# Designing a minibinder against a Zophobas morio polyprotein

The target is a polyprotein from Zophobas morio, possibly just one domain of it.

Target sequence: MDTGITFSDQRGSVNQLVAYSDADYASDEDRKSISGVVVILNGGPVSWMSRKQTIVADSTTYAEYVAAYMATKEIIWVRGLLADLGVMQRQPTIVHMDNAAAEHLVRNPVHHGRTKHIDVKFHYTRDAYQRGEIDINHVGTTEQLADMFTKPLSRDKFANNLKLLNLHSV

Starting binder: QRHRKEVLYADIVVLGKQPYVVITIFEPDAGGKLTPILGVVIPLKEGLTDAELDEVAEILVDSVADYAEINDVEVRGRSIRIYR

Folding the sequences together gives this model.
Amino acid sequence: MDTGITFSDQRGSVNQLVAYSDADYASDEDRKSISGVVVILNGGPVSWMSRKQTIVADSTTYAEYVAAYMATKEIIWVRGLLADLGVMQRQPTIVHMDNAAAEHLVRNPVHHGRTKHIDVKFHYTRDAYQRGEIDINHVGTTEQLADMFTKPLSRDKFANNLKLLNLHSV
Amino acid sequence: QRHRKEVLYADIVVLGKQPYVVITIFEPDAGGKLTPILGVVIPLKEGLTDAELDEVAEILVDSVADYAEINDVEVRGRSIRIYR
């Protein structure tokens, strides 16, 4: 099956995923952070996430790292789905982040003085980085497309986003 | 402690000549109201036949089933519906 995915070639690399991840540190009443993720293909958003983190991050850096982990899981699933649809990702998916310390933690897998219960997230994300499934680039805060998803979404806002994507809402 | 499962819907939606894969995951609140927390929208090639769209639907059923098992998510609408 070769279903092909077609957007305008003028918007960037054909069939190349690009992602953004961000976190809204300790913004909820229970001090849990909210992860925001958006994944873009050919200039259009193809995946988004707005999800409360299950643990309480003790710093902005750690909250951003957890969001990158959640983005990595989403990317790996989307890459698998695209491959099943005949669209292989031949290069790492770039994850844009706006926290230099969190970016360093993704790239530097050799030492972490953190607690053991977060090692699973570090292991998962590090393995994806080492296998070349993701890579990290810095983005300025004003260009962080995932910021809007670090806030709780309502059903009305979600429906409006679907209309903006020109999709039938059911 | 019971955890309310997230709910997943998956469909193929044709808008004009452009088919799309649309997957949405919702989190239920205590009253059962669904809030969307994750979405996937993949545009497909124009001009796919009904048979080719059915093949896409079969791929989606398998992919969604695997995702749901790994992530403990409830899939609603066991068939992928094609909307025109």

Every structure and binding effect described here is computed, and none has been measured.

## The binder's third strand and helix

The first variant makes two substitutions, G39K and I59K. Binder G39 hydrogen-bonds through its backbone to target S47 and W48, while the helix residue I59 rests on target D84 and L85. The thing to know about this pair is that it greatly weakens the predicted interaction. No reliable binding pose emerges. Lysine may be too large for the glycine site, too polar beside L85, or both.

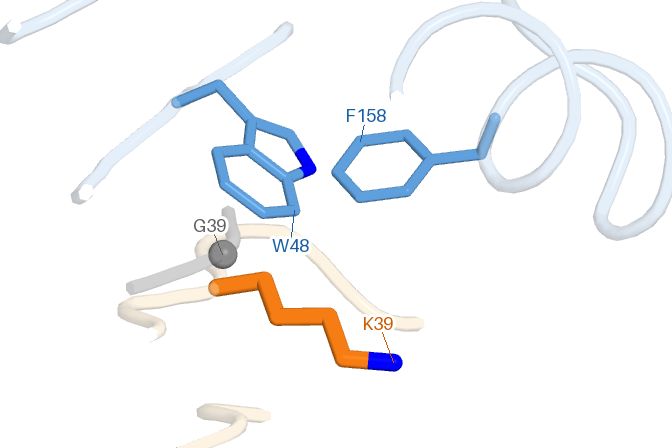
G39K near target W48 and F158, with the old side chain in gray, the new one in orange and target residues in blue. The close-ups each come from a single predicted structure, whose polar contacts are dashed; the text counts only contacts that most of the models share.

F26Y and A68M change binder residues that have no stable contact with the target. Of the starting design and this variant, the better predicted binder is the variant, which becomes the current lead. Y26 now lies against target V170, while M68 makes no lasting contact. Binder E27 gains a salt bridge to target R51, and binder S63 a backbone hydrogen bond to target W77. These additions may outweigh the new approach of binder R84 to the like-charged R51.

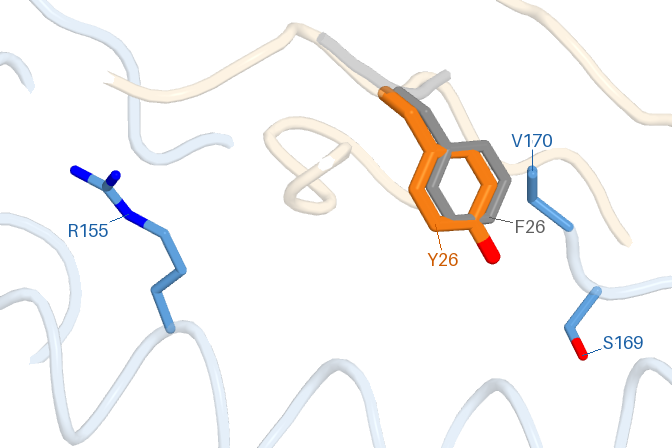
F26Y with target R155, S169 and V170.

L34K replaces a binder residue with no regular contact, and Y67N replaces a tyrosine lying on target W77. The binder's predicted grip is thereby loosened severely, and no dependable pose remains. Asparagine offers tryptophan little surface, a plausible cause, though L34K may contribute.

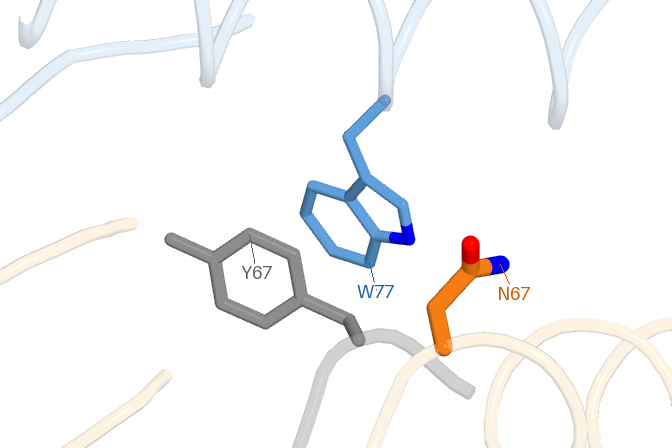
Y67N beside target W77.

## Around target M49, R51 and W77

Binder L38 sits against target M49, and binder P43 against target F7. The thing to know about L38W with P43F is that it sharply weakens predicted binding. W38 reaches M49, E74 and W77 and hydrogen-bonds to E74, but F43 only grazes the target. The pose moves, and the binder's salt bridges to R51 disappear. Two bulky rings may be more than this strand can accommodate.

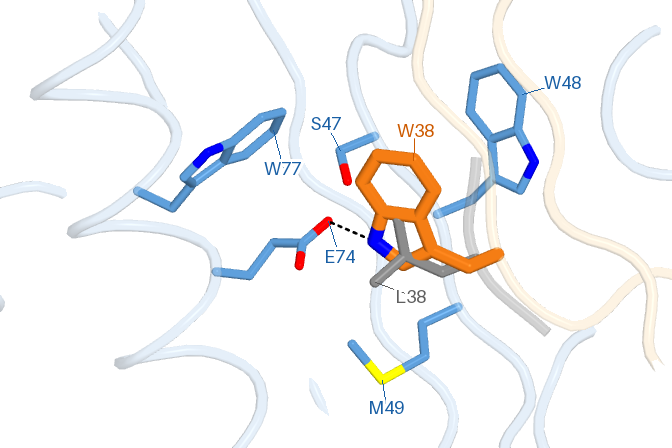
L38W among target S47, W48, M49, E74 and W77.

L38M and I59K alter the binder's contact with target M49 and its contacts with target M1, D84 and L85. Of the current lead and this variant, the better predicted binder is the lead, by far. In a shifted pose, M38 merely brushes its neighbours and K59 has no stable partner. Both variants carrying I59K fare badly, suggesting that this site needs a nonpolar side chain.

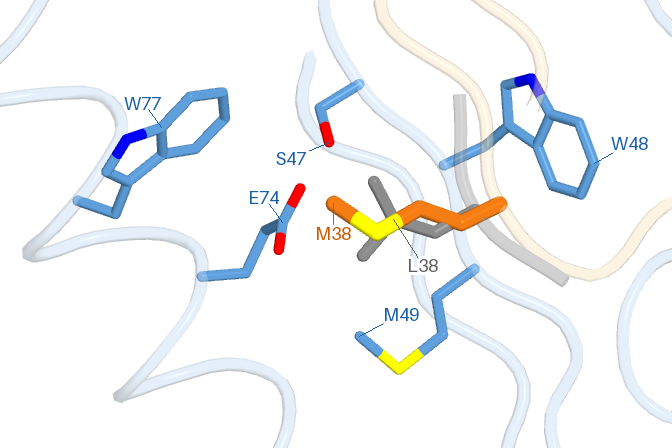
L38M among target S47, W48, M49, E74 and W77.

E6K reverses the charge of a binder residue paired with target R51, and Y67L changes the ring on target W77. The modelled grip is thereby loosened drastically, leaving no trustworthy pose. Repulsion from R51 and loss of aromatic packing are both reasonable explanations.

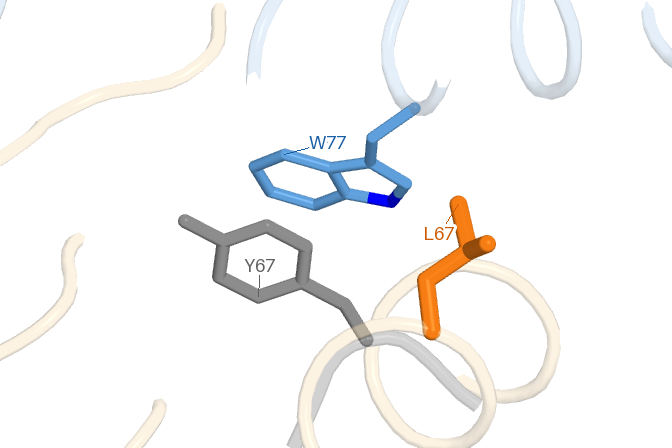
Y67L beside target W77, with the variant laid onto the earlier design's pose.

## Contacts near the ends of the target chain

Binder V41 pairs its backbone with target V46 and touches target L165, while binder E55 touches target M1. The thing to know about V41I with E55Q is that it leaves the predicted interaction essentially alone, so the lead stays. I41 keeps the backbone bond, but the L165 and M1 contacts lapse. Those two contacts appear dispensable.

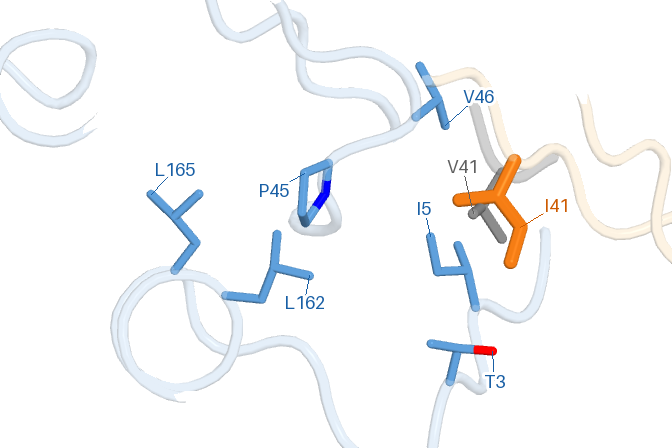
V41I with target T3, I5, P45, V46, L162 and L165.

V22Q and Y67M replace binder residues resting on target L165 and W77, respectively. Of the lead and this variant, the better predicted binder is the lead. Q22 touches target N166 instead, M67 still meets W77, and binder E27 loses its salt bridge. Glutamine may suit this nonpolar surface poorly, and methionine may only partly replace a ring.

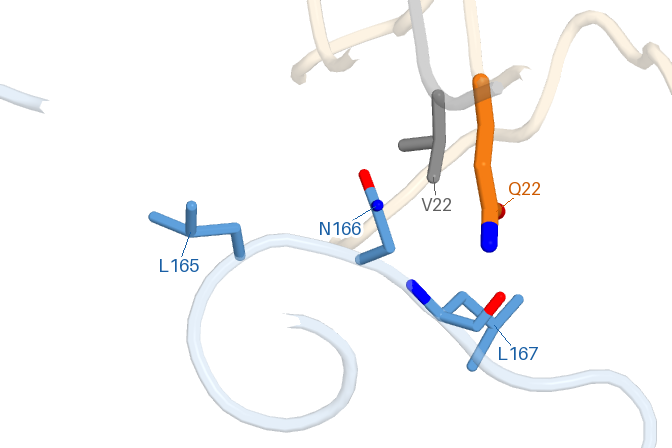
V22Q with target L165, N166 and L167.

## Across the binder's sheet

V7D puts a charge at a binder position with no consistent contact, and E27D shortens an acid paired with target R51. The predicted grip is thereby loosened greatly. Neither aspartate engages the target, the pose shifts, and binder E6 also parts from R51. D27 may fall short of the arginine, while D7 may unsettle the sheet, since aspartate is a poor strand former.

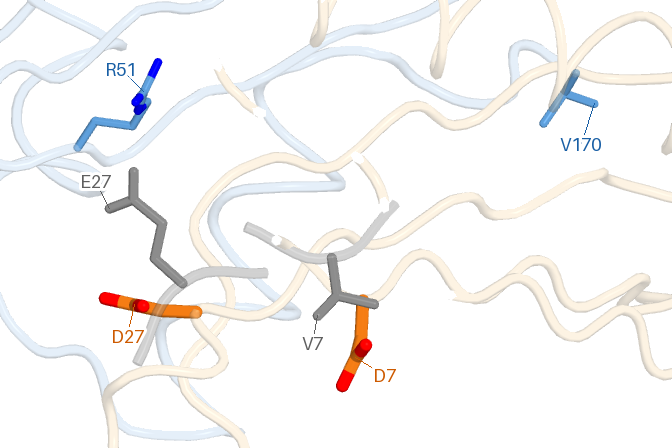
E27D and V7D, with target R51 and V170.

Binder V21 has no lasting target contact, whereas binder V56 nestles against target M1 and L85. The thing to know about V21I with V56M is that it greatly weakens the computed interaction. I21 still makes no contact, M56 meets target T3 instead, and binder S63 loses its backbone bond to W77. The longer methionine may keep the helix from seating closely.

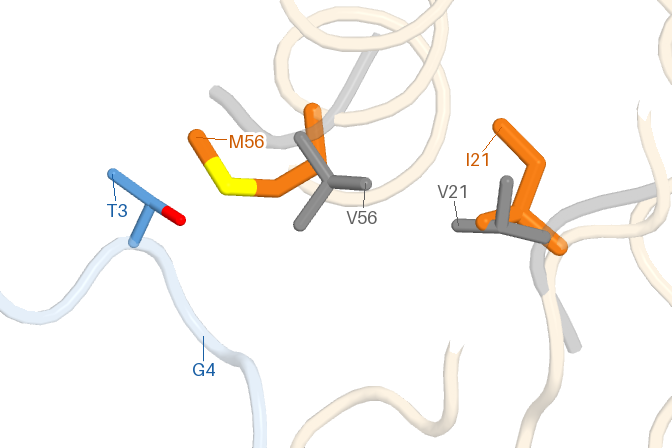
V56M and V21I, with target T3 and G4 and the old binder laid onto the new pose.

Q18S changes a binder residue that skims target T6, and P43T replaces the proline on target F7. Of the lead and this variant, the better predicted binder is the lead, by a wide margin. S18 has no stable contact, and T43 only brushes target I5 and T6. The binder shifts and loses its salt bridges to R51, perhaps because proline helps hold the strand's end in place.

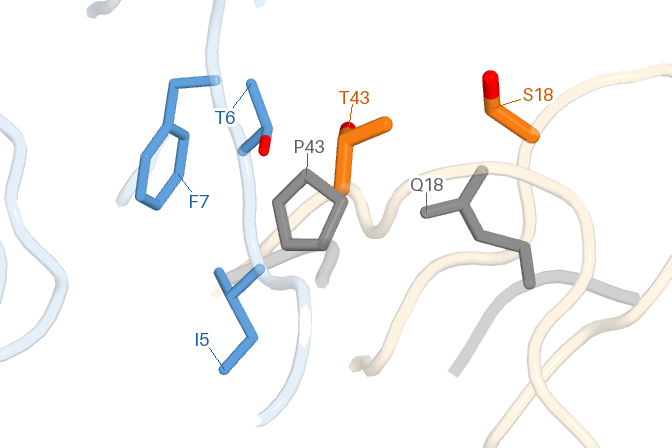
P43T and Q18S, with target I5, T6 and F7.

T35S alters a binder residue without a regular partner, and P43K replaces the same proline on F7. The predicted grip is thereby loosened, although S35 hydrogen-bonds to the backbone of target L153 and K43 still touches F7. The contacts do not explain the decline, but proline's rigidity may matter.

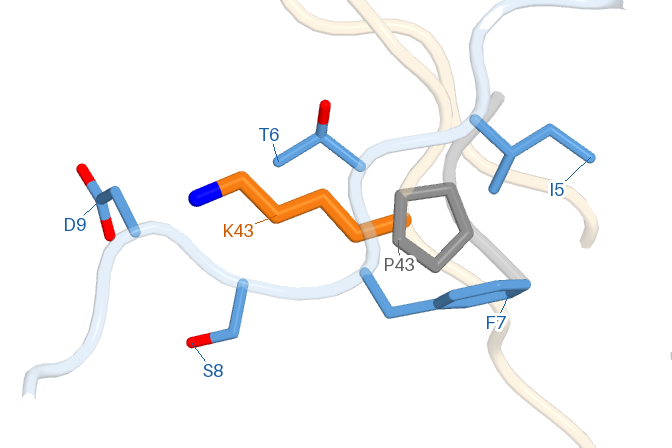
P43K with target I5, T6, F7, S8 and D9.

Q18I and L38Y change the binder's glancing contact with target T6 and its packing against target M49. The thing to know about this pair is that it leaves predicted binding about the same, and the lead is kept. I18 makes no stable contact, while Y38 keeps M49 and hydrogen-bonds to target E74. That gain may be offset by the loss of the binder's E27 salt bridge and its hydrogen bonds from G39 to target S47 and S63 to target W77.

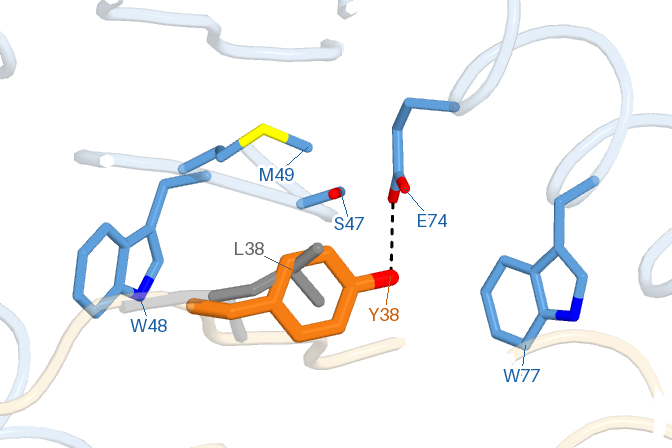
L38Y among target S47, W48, M49, E74 and W77.

## The helix face and the paired strands

Binder E52 just reaches target M1, and binder Y67 lies on target W77. Of the lead and the E52Q, Y67M variant, the better predicted binder is the lead. Q52 loses its contact, and although M67 touches W77, the hydrogen bonds from binder G39 to S47 and binder S63 to W77 are lost. Both variants with Y67M decline, which points toward a preference for the ring.

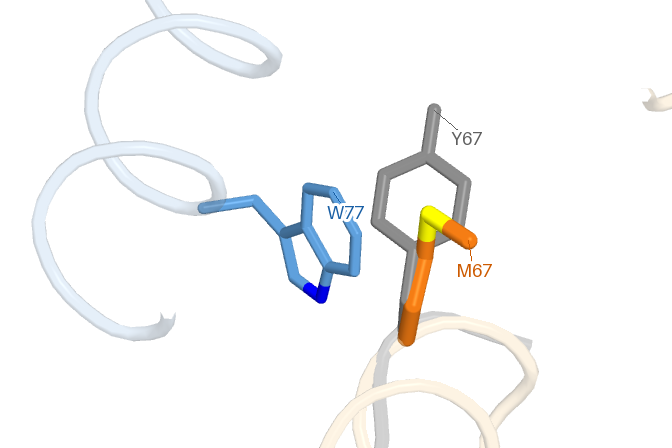
Y67M beside target W77.

L15I changes a binder residue that has no stable contact in the current lead. V41N replaces the valine that pairs with target V46 and touches target L165. The predicted grip is thereby tightened, and this variant becomes the current lead. I15 makes no lasting contact, while N41 keeps the backbone bond and settles against target W48. Binder E27 now also packs against R51, as binder E6 loses its salt bridge and binder R84 leaves the like charge. Better packing and less repulsion may explain the gain, though neither substitution is tested alone.

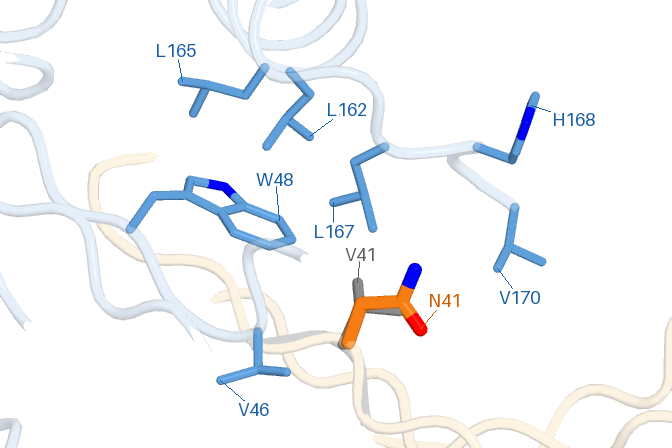
V41N with target V46, W48, L162, L165, L167, H168 and V170.

Binder L34 grazes target R155, and binder K45 forms a backbone hydrogen bond with target T3. The thing to know about L34F with K45Y is that it weakens the predicted interaction. F34 still only grazes R155, while Y45 loses the T3 bond and brushes target V87. Binder E6 regains its salt bridge, but G39 loses its bond to target S47. The rings seem to add too little to repay the lost backbone bonds.

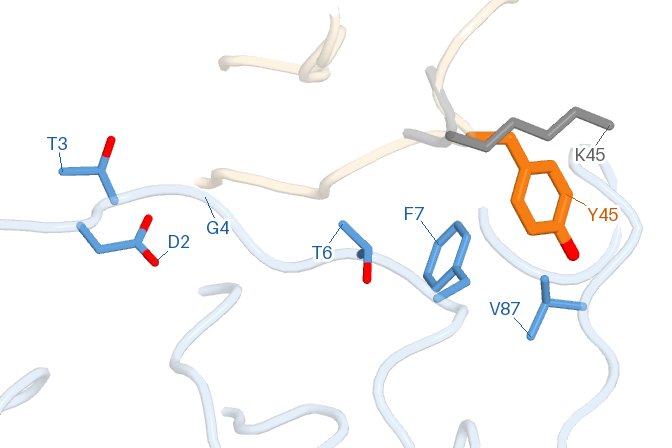
K45Y with target D2, T3, G4, T6, F7 and V87.

V22A shrinks a binder residue now resting on target V170, and I59M changes the one against target D84 and L85. Of the lead and this variant, the better predicted binder is the lead, by far. M59 keeps both partners, but A22 loses V170, and binder S63 loses its backbone bond to W77. Alanine may leave a gap, and flexible methionine may support the helix less well.

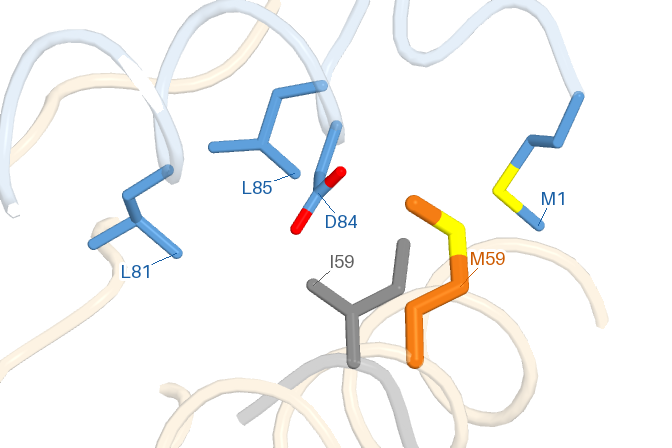
I59M with target M1, L81, D84 and L85.

## What the target asks of a binder

The best design overall carries F26Y, A68M, L15I and V41N. It has a confidently modelled interface and is predicted to bind far better than the start.

Final binder: QRHRKEVLYADIVVIGKQPYVVITIYEPDAGGKLTPILGVNIPLKEGLTDAELDEVAEILVDSVADYMEINDVEVRGRSIRIYR

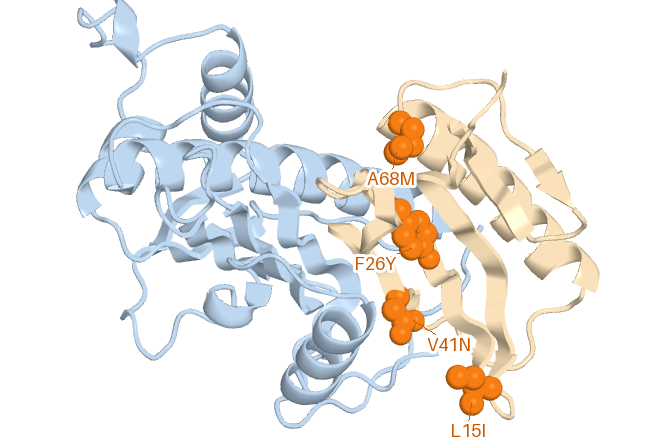
The final complex, with the target in pale blue, the binder in pale orange and side chains that differ from the start as orange spheres.

Because substitutions come in pairs, preferences at single positions remain inferences. The predictions favor a binder strand whose I37, G39 and N41 pair with the backbone of target S50, W48 and V46, followed by a loop bonded to target T3. They favor glycine at binder position 39, leucine or possibly tyrosine at 38, asparagine against target W48 at 41, and proline against target F7 at 43.

Target W77 is best served by nonpolar binder residues I23, I25, L38 and V40, the ring of Y67, and hydrogen bonds from S63. Target L81, L82 and L85 suit the branched side chains of binder I42, V56, I59 and L60. Valine at binder position 22 covers target V170, and glutamate at 27 reaches target R51.

The predictions argue against lysine at binder positions 6, 39 and 59, aspartate at 7 and 27, methionine at 56, and replacing V22, P43 or Y67. They also caution against added bulk that wins a local contact at the cost of the backbone pairing or the overall pose.